Mutating an antibody Fv against a DUF4258 protein

The target is a DUF4258 domain-containing protein from the TACK group.

Target sequence: MIIFTIHALERIKSRRISKDDVISCIENPDRTLKLNGMLRTVKREDNKVLVVICRKSNSDVIVITAYRSTKKRKYL

Starting Fv, each chain numbered sequentially: VH: DVHLQESGPGLVKPSQSLSLTCYVTGYSITSGYDWTWIRQFPGNKLEWMGYISGGGVTEYNPSLKNRISITRDTSKNQFFLKLNSVTAEDTASYYCAAEKLIYIGGFAYWGQGTTLTVSS VL: QIVLTQSPAIMSASPGEKVTLTCSASSTVDSSFLYWYQQKPGSSPKLWIYSASNLASGVPARFSGSGSGTSYSLTISSLEAEDGASYFCHQDVNDLGTFGGGTKLEIK

Modelled complex:
């Protein structure tokens, strides 16, 4: 299950990122990086990438934050 | 269900390159899995070699850098291992495997493995 | 890179015995990315335990996993003959996943 904390919902709303885009980036990413108990999933969009930071809790995924970046090479 | 199967030459001479193919059915290799090569030495030690992601991004074991290349052909739903300048120490069983890190995680799908011997 | 050490390399036990296999890490590992695999001769490894303590699908309830930090274990509460196999721990931190050397469990 993908779980959004209240703070994660506030962050994605303020950045104009939909929950569906975050879910797609988690479930079908172009790249996933493991960061000491966190996951960074990245999905290509036109001129940018969508980046999601989440953590694994057993079989659940807890969304911490998400943002867009033009720095494709940094994330892919 | 994802199904993976390795194919390769079985025997390679020292200093040559080995080339292996992983045939994937049941899912597209452009999906969100990390399409991985793992080898098992005589004596059963497992070594993660590297992967190509669903988005085409590669990561390699630093111990194999400069010798390893992982590529794919999305139209055939296959991915490949090339290992250059092989020695007897590269003799192993080679597996392709798929890892998806969300939810359960780990390597849930493995090929049956193919043995590669490096010998004169 | 994180080194996983499994000792002993070979262990023998009789049916009905409780068996504990250990996995020690050279530095702290996130238990959410700590796995165990079972491998029988002639077969590829199978995912057996995930997130240190959760059984993969189809794994008998006599198996359990525990641990945190640098110390992890797999326990079989009452050994069955079919449990004879090699068991590998695996950690996956920062895309530099490593495997333990394995413990071969032999049934007496």
């Amino acid at each position: 299950m993908i779980i959004f904390t209240i703070h994660a919902l506030e962050r994605i709303k303020s950045r104009r990122i939909s929950k569906d885009d975050v879910i797609s980036c988690i479930e079908n990413p172009d790249r996933t990086l493991k960061l000491n108990g966190m996951l960074r999933t990245v999905k290509r969009e036109d001129n940018k990438v969508l980046v999601v930071i989440c953590r694994k809790s057993n079989s659940d995924v807890i969304v911490i934050t998400a943002y867009r970046s033009t720095k494709k090479r940094k994330y892919l | 269900d994802v199904h993976l199967q390795e194919s390769g030459p079985g025997l390679v001479k020292p200093s040559q390159s080995l080339s292996l193919t992983c045939y994937v059915t049941g899912y597209s290799i452009t999906s969100g899995y990390d399409w991985t090569w793992i080898r098992q030495f005589p004596g059963n030690k497992l070594e993660w070699m590297g992967y190509i992601s669903g988005g085409g991004v590669t990561e390699y074991n630093p111990s194999l850098k400069n010798r390893i290349s992982i590529t794919r052909d999305t139209s055939k739903n296959q991915f490949f291992l090339k290992l250059n300048s092989v020695t007897a120490e590269d003799t192993a069983s080679y597996y392709c495997a798929a890892e998806k890190l969300i939810y359960i995680g780990g390597f849930a799908y493995w090929g049956q493995g193919t043995t590669l011997t490096v010998s004169s | 890179q994180i080194v996983l050490t499994q000792s002993p390399a070979i262990m023998s036990a009789s049916p009905g015995e409780k068996v504990t296999l250990t996995c020690s890490a050279s530095s702290t590992v996130d238990s959410s990315f700590l796995y165990w695999y079972q491998q029988k001769p002639g077969s590829s490894p199978k995912l057996w335990i995930y997130s240190a303590s959760n059984l993969a699908s189809g794994v008998p309830a006599r198996f359990s996993g525990s641990g945190s930090g640098t110390s992890y274990s797999l326990t079989i509460s009452s050994l069955e003959a079919e449990d004879g196999a090699s068991y590998f721990c695996h950690q996956d931190v920062n895309d530099l996943g490593t495997f333990g050397g394995g413990t071969k469990l032999e049934i007496k």

All structures and binding outcomes here are computed predictions, untested by experiment.

The first step, heavy E59->L, removes a CDR-H2 carboxylate that forms a salt bridge with target R31. With this mutation, the binder likely ranks alongside the baseline, which remains the starting design. The leucine makes no steady contact, so the salt bridge appears dispensable.

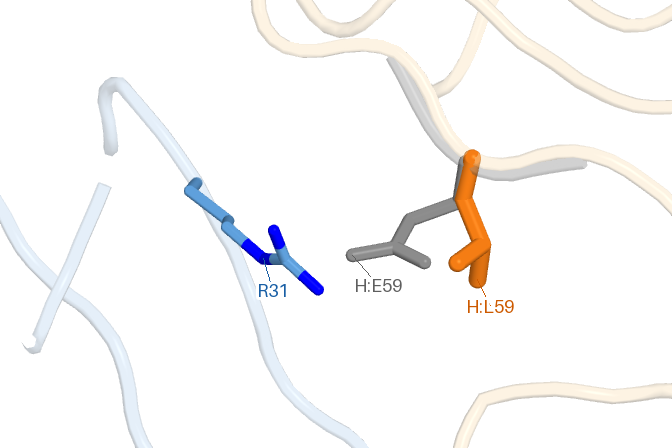
Heavy E59->L beside target R31, with the old side chain gray, the new one orange and target residues blue. Throughout, dashed lines are the polar contacts of just the one model drawn; a bond that most other predictions lack is treated as absent in the text.

Heavy G54->Y/light V93->W enlarges residues in CDR-H2 and CDR-L3 that only graze target D30 and K34, respectively. Following this step, the binder is predicted to bind far less tightly, and the baseline stands. No reliable pose emerges. Either ring may lack room, since a light contact does not imply empty space.

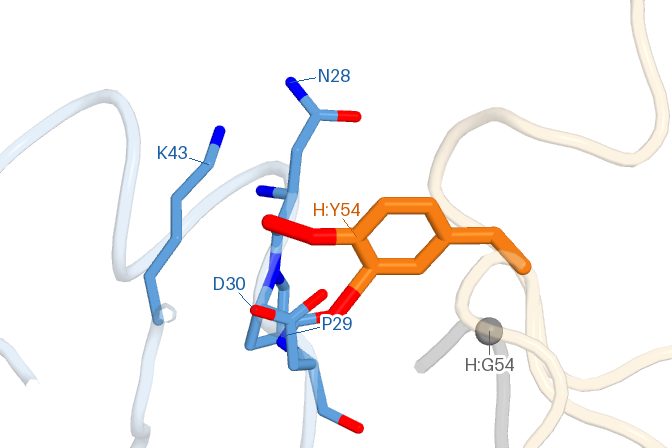
Heavy G54->Y with target N28, P29, D30 and K43.

Next comes heavy V57->R/light F33->L/light D95->R. Heavy V57 rests against target R31 and L76, light F33 in CDR-L1 against K34, G37, L39 and K56, and light D95 against L33. A large impairment is probable, and the mutations are dropped. The complex cannot be modelled with confidence. Arginines near target R31 and K34 may be repelled, and leucine covers less surface than phenylalanine, but these effects cannot be separated.

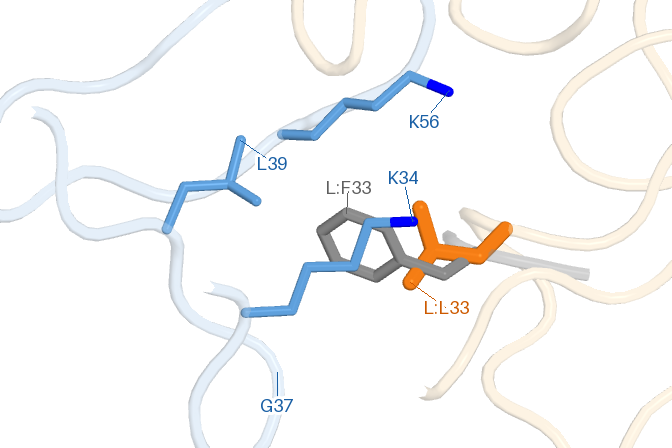
Light F33->L with target K34, G37, L39 and K56.

Light F33->W/D92->T enlarges that same ring and removes a CDR-L3 salt bridge to target K34. The binder likely ranks level with the baseline, which is kept. The tryptophan still lies against target K34, L39 and K56, while the threonine touches K34 and hydrogen-bonds to it through its own backbone. These contacts may make up for the lost charge pair.

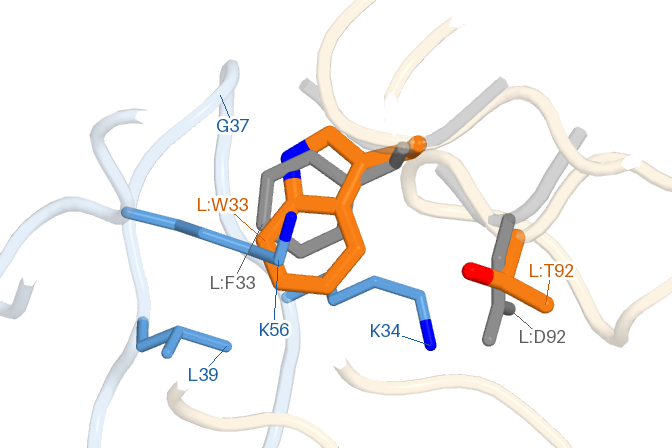
Light F33->W/D92->T with target K34, G37, L39 and K56.

Heavy Y103->R replaces a CDR-H3 tyrosine that covers target M1, I2, S59 and V61, hydrogen-bonds to E27 and uses its backbone to bond to K56. Binding is predicted to weaken, so the baseline holds. The arginine keeps the backbone bond and forms a salt bridge with E27, but the ring's packing disappears, as do hydrogen bonds from the light chain to target K56 and N58. Here the new charge pair seems not to repay those losses.

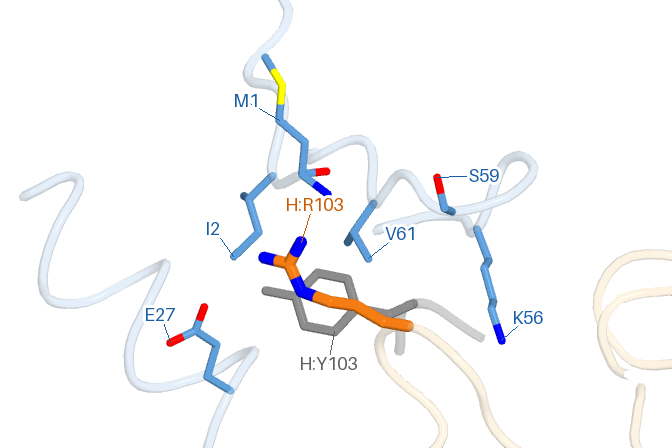
Heavy Y103->R with target M1, I2, E27, K56, S59 and V61.

Heavy V57->S/E59->L/Y103->R combines two earlier mutations with a small polar replacement for the valine that touches target R31 and L76. The result is a probable improvement and becomes the baseline. Heavy S57 still touches R31, while L59 and R103 hardly meet the target. New hydrogen bonds link heavy Y51 to the target T32 backbone, the heavy T58 backbone to R31, and light S32 to the N58 backbone. Serine may let CDR-H2 settle closer to the target strand, but it is never tested alone, so the gain belongs to the combination.

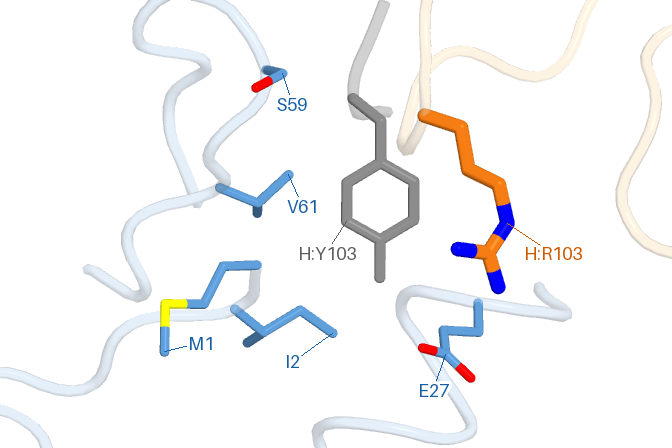
Heavy Y103->R with target M1, I2, E27, S59 and V61.

Heavy S53->D alters a CDR-H2 serine that hydrogen-bonds to the backbone of target D30. With aspartate, the binder likely ranks far below the baseline, which is retained. No dependable pose is found. Aspartate cannot donate a hydrogen bond as a hydroxyl does, and its charge probably clashes with that of D30.

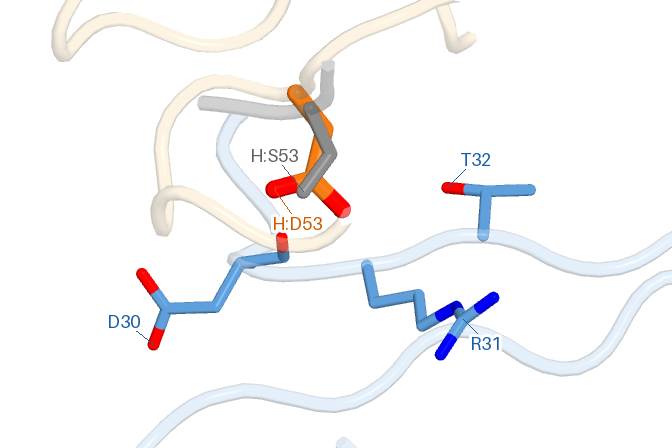
Heavy S53->D overlaid on the earlier design's pose, with target D30, R31 and T32.

In heavy G32->Y/light N54->L, the CDR-H1 glycine bonds through its backbone to target N28, and the CDR-L2 asparagine hydrogen-bonds to target N58. Much weaker binding is expected, and neither mutation is kept. The pose becomes uncertain. Tyrosine may crowd a close backbone approach, and leucine's side chain cannot hydrogen-bond, so either could be responsible.

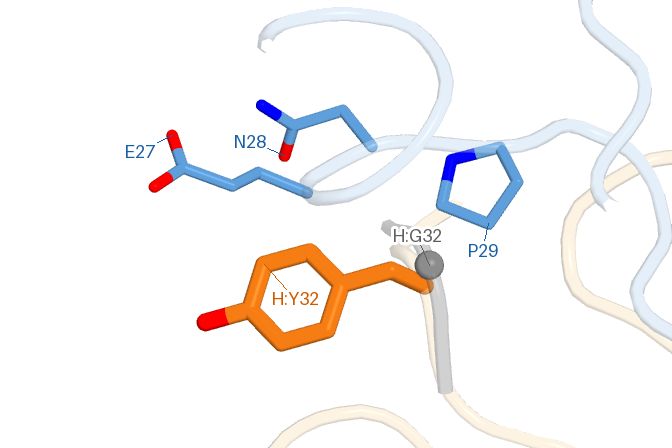
Heavy G32->Y with target E27, N28 and P29.

Heavy L101->F changes a CDR-H3 leucine that lies against target T32 and K34 and bonds through its backbone to K56. This is a probable improvement and gives the new baseline. Phenylalanine preserves those contacts, and neighboring heavy I102 now reaches target V61. The larger, flat side chain may fill this partly hydrophobic surface better, though its own contacts show little change.

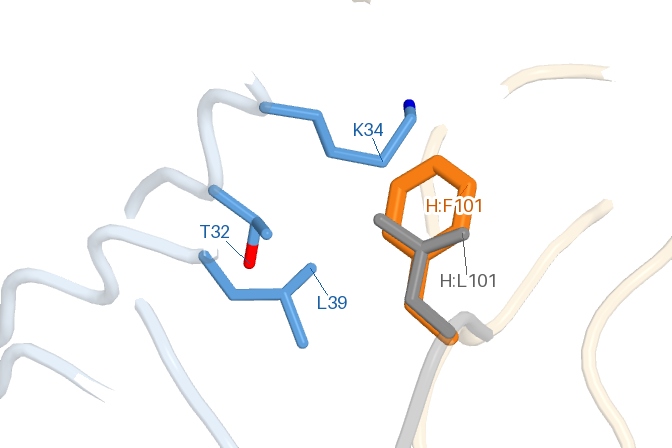
Heavy L101->F with target T32, K34 and L39.

Heavy G32->F, made alone, again replaces the glycine whose backbone meets target N28. The binder likely ranks far below the baseline, and the glycine stays. No pose is convincing. As with tyrosine, the ring may not fit, or the loop may need a backbone conformation that glycine allows.

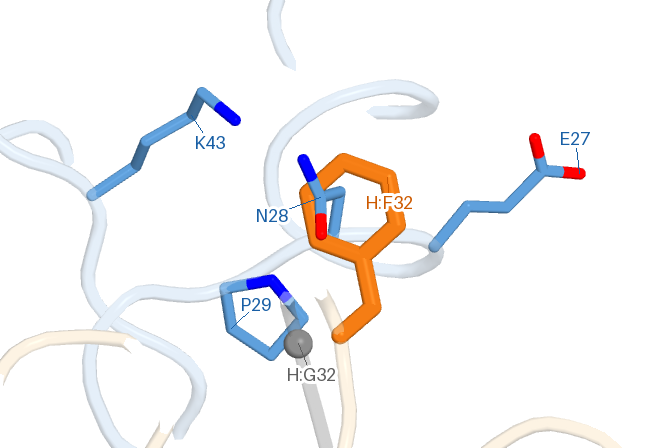
Heavy G32->F overlaid on the earlier design's pose, with target E27, N28, P29 and K43.

Heavy K100->R/I104->A changes a CDR-H3 lysine that hydrogen-bonds to the target E27 backbone and an isoleucine that only brushes K56. Following this step, binding is predicted to tighten, and the pair joins the baseline. The arginine keeps the bond to E27, and the alanine's backbone bonds to K56. Heavy F101 now reaches target I26, C54 and V61, while heavy I102 leaves I26 and V61. Together the mutations appear to reseat the loop with its ring deeper in the hydrophobic patch.

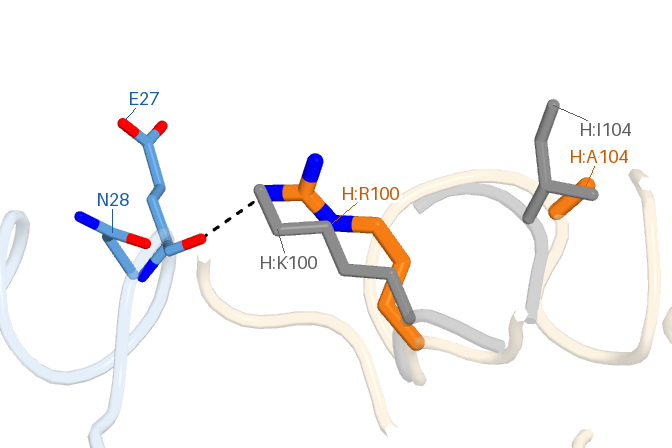
Heavy K100->R/I104->A with target E27 and N28.

The next step is heavy Y51->F/heavy S53->T/light Y50->F. The heavy residues hydrogen-bond to the backbone of target T32 and D30, respectively, and light Y50, in the framework, skims S59. A large impairment is probable, and the baseline is unchanged. Heavy T53 keeps its bond and light F50 rests on S59, but heavy F51 has no lasting contact, and the backbone bonds of heavy T58 and A104 are lost. The missing hydroxyl at heavy 51 is a plausible cause, though it is not isolated.

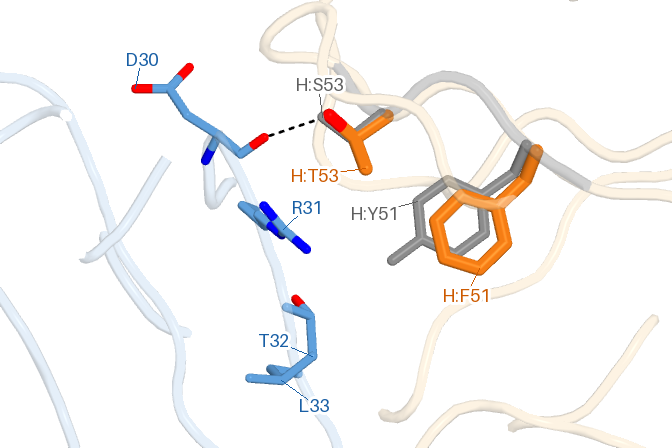
Heavy Y51->F/S53->T with target D30, R31, T32 and L33.

Heavy E99->Y/light D92->Q removes the carboxylates in CDR-H3 and CDR-L3 that form salt bridges with target K34. The binder likely ranks far below the baseline, and the pair is discarded. Neither new residue holds a contact, and heavy R100 lets go of target E27. Since light D92->T was tolerated while heavy E99 remained, K34 may need an acidic partner nearby, although tyrosine's bulk could also matter.

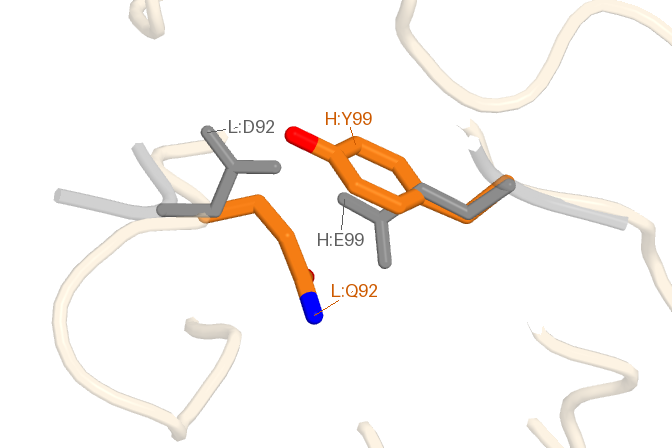
Heavy E99->Y/light D92->Q with the old binder overlaid on the new pose and no target residue near enough to draw.

Heavy Y51->D replaces only the tyrosine that bonds to the target T32 backbone. Predicted binding is far weaker, so the tyrosine is retained. The complex has no trustworthy pose. Aspartate is shorter and, like phenylalanine, lacks a hydroxyl, which suggests that this position needs a donor with tyrosine's reach.

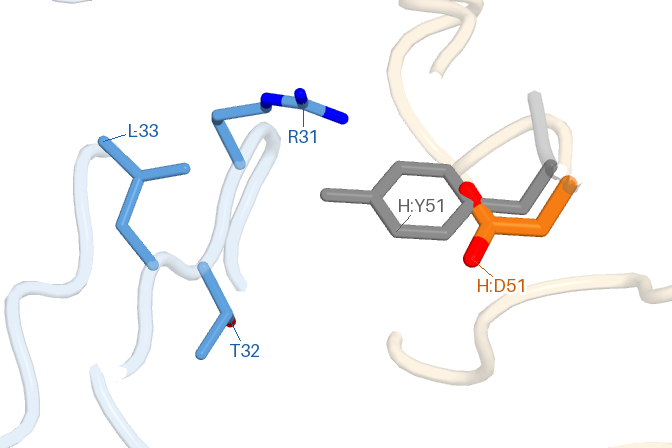
Heavy Y51->D with target R31, T32 and L33.

Heavy F101->G/light D92->S removes the ring that contacts target I26, T32, L39, T41, C54 and V61, along with the light chain's salt bridge to K34. A severe impairment is probable, and the baseline stays. The serine hydrogen-bonds to K34, but the glycine scarcely reaches T32 and L39. The pose shifts, breaking the hydrogen bonds of heavy G32, Y51 and G55 to target N28, T32 and D30. The lost ring is the likelier cause, though both mutations may contribute.

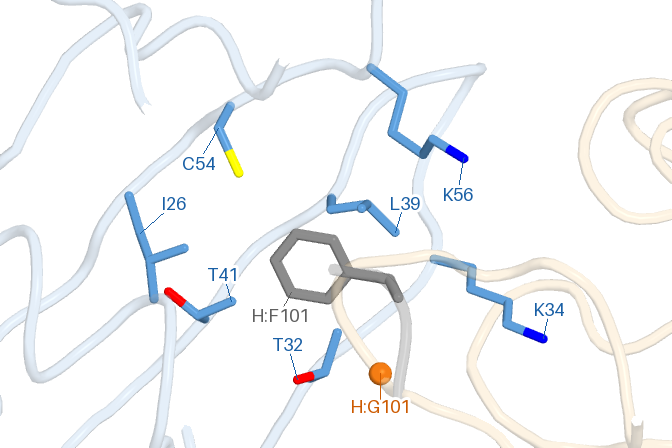
Heavy F101->G with target I26, T32, K34, L39, T41, C54 and K56.

Heavy S53->D/heavy R103->K/light N54->T alters residues that hydrogen-bond to target D30, K56 and N58, respectively, R103 doing so through its backbone. The binder likely ranks far below the baseline, and nothing is carried forward. No firm pose results. Heavy S53->D had this effect alone, so little can be inferred about its companions.

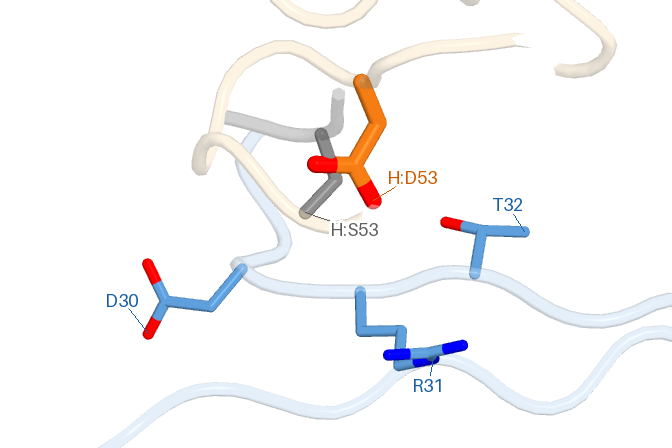
Heavy S53->D with target D30, R31 and T32.

Heavy G32->F/S53->D changes the glycine beside target N28 together with the serine beside D30. Far weaker binding is predicted, and the baseline is kept. The pose is again unresolved, as with each mutation alone, presumably because neither relieves the other's crowding or charge repulsion.

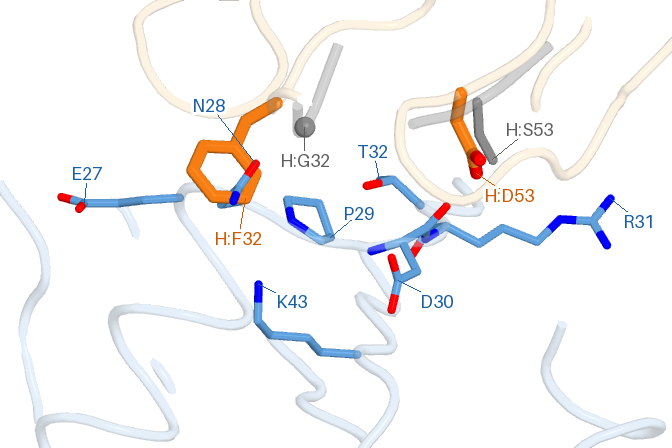
Heavy G32->F/S53->D overlaid on the earlier design's pose, with target E27, N28, P29, D30, R31, T32 and K43.

The best design carries heavy V57->S/E59->L/K100->R/L101->F/Y103->R/I104->A and the original light chain. Its modelled interface is confident, and it is predicted to bind far better than the starting Fv.

Final sequence: VH: DVHLQESGPGLVKPSQSLSLTCYVTGYSITSGYDWTWIRQFPGNKLEWMGYISGGGSTLYNPSLKNRISITRDTSKNQFFLKLNSVTAEDTASYYCAAERFIRAGGFAYWGQGTTLTVSS VL: QIVLTQSPAIMSASPGEKVTLTCSASSTVDSSFLYWYQQKPGSSPKLWIYSASNLASGVPARFSGSGSGTSYSLTISSLEAEDGASYFCHQDVNDLGTFGGGTKLEIK

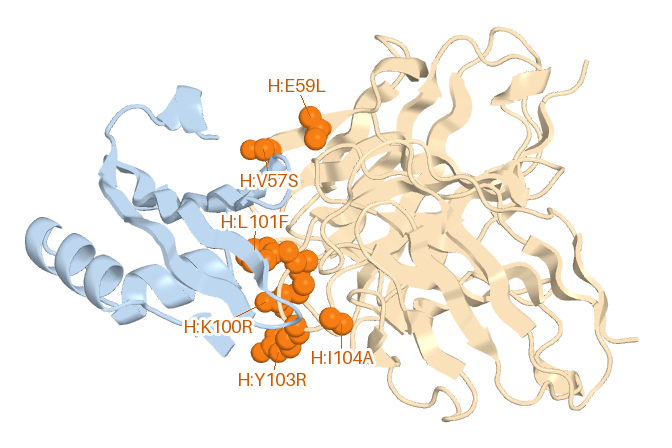
The final complex, with the target pale blue, the binder pale orange and side chains that differ from the start shown as orange spheres.

The predictions favor an aromatic side chain at heavy 101, filling the patch around target I26, L39, C54 and V61, with arginine at heavy 100 and alanine at heavy 104 as a pair. Along target N28 to T32, they favor a close, hydrogen-bonded fit, with glycine at heavy 32, hydroxyls at heavy 51 and 53, and serine at heavy 57 accompanied by heavy L59 and R103. Target K34 appears to want a carboxylate, supplied by heavy E99 and light D92, while an aromatic at light 33 covers target L39 and K56. The salt bridge to target R31 seems expendable. The changes to avoid are rings at heavy 32, aspartate at heavy 51 or 53 and, less certainly, stripping the side chain from heavy 101 or removing both acidic partners of K34.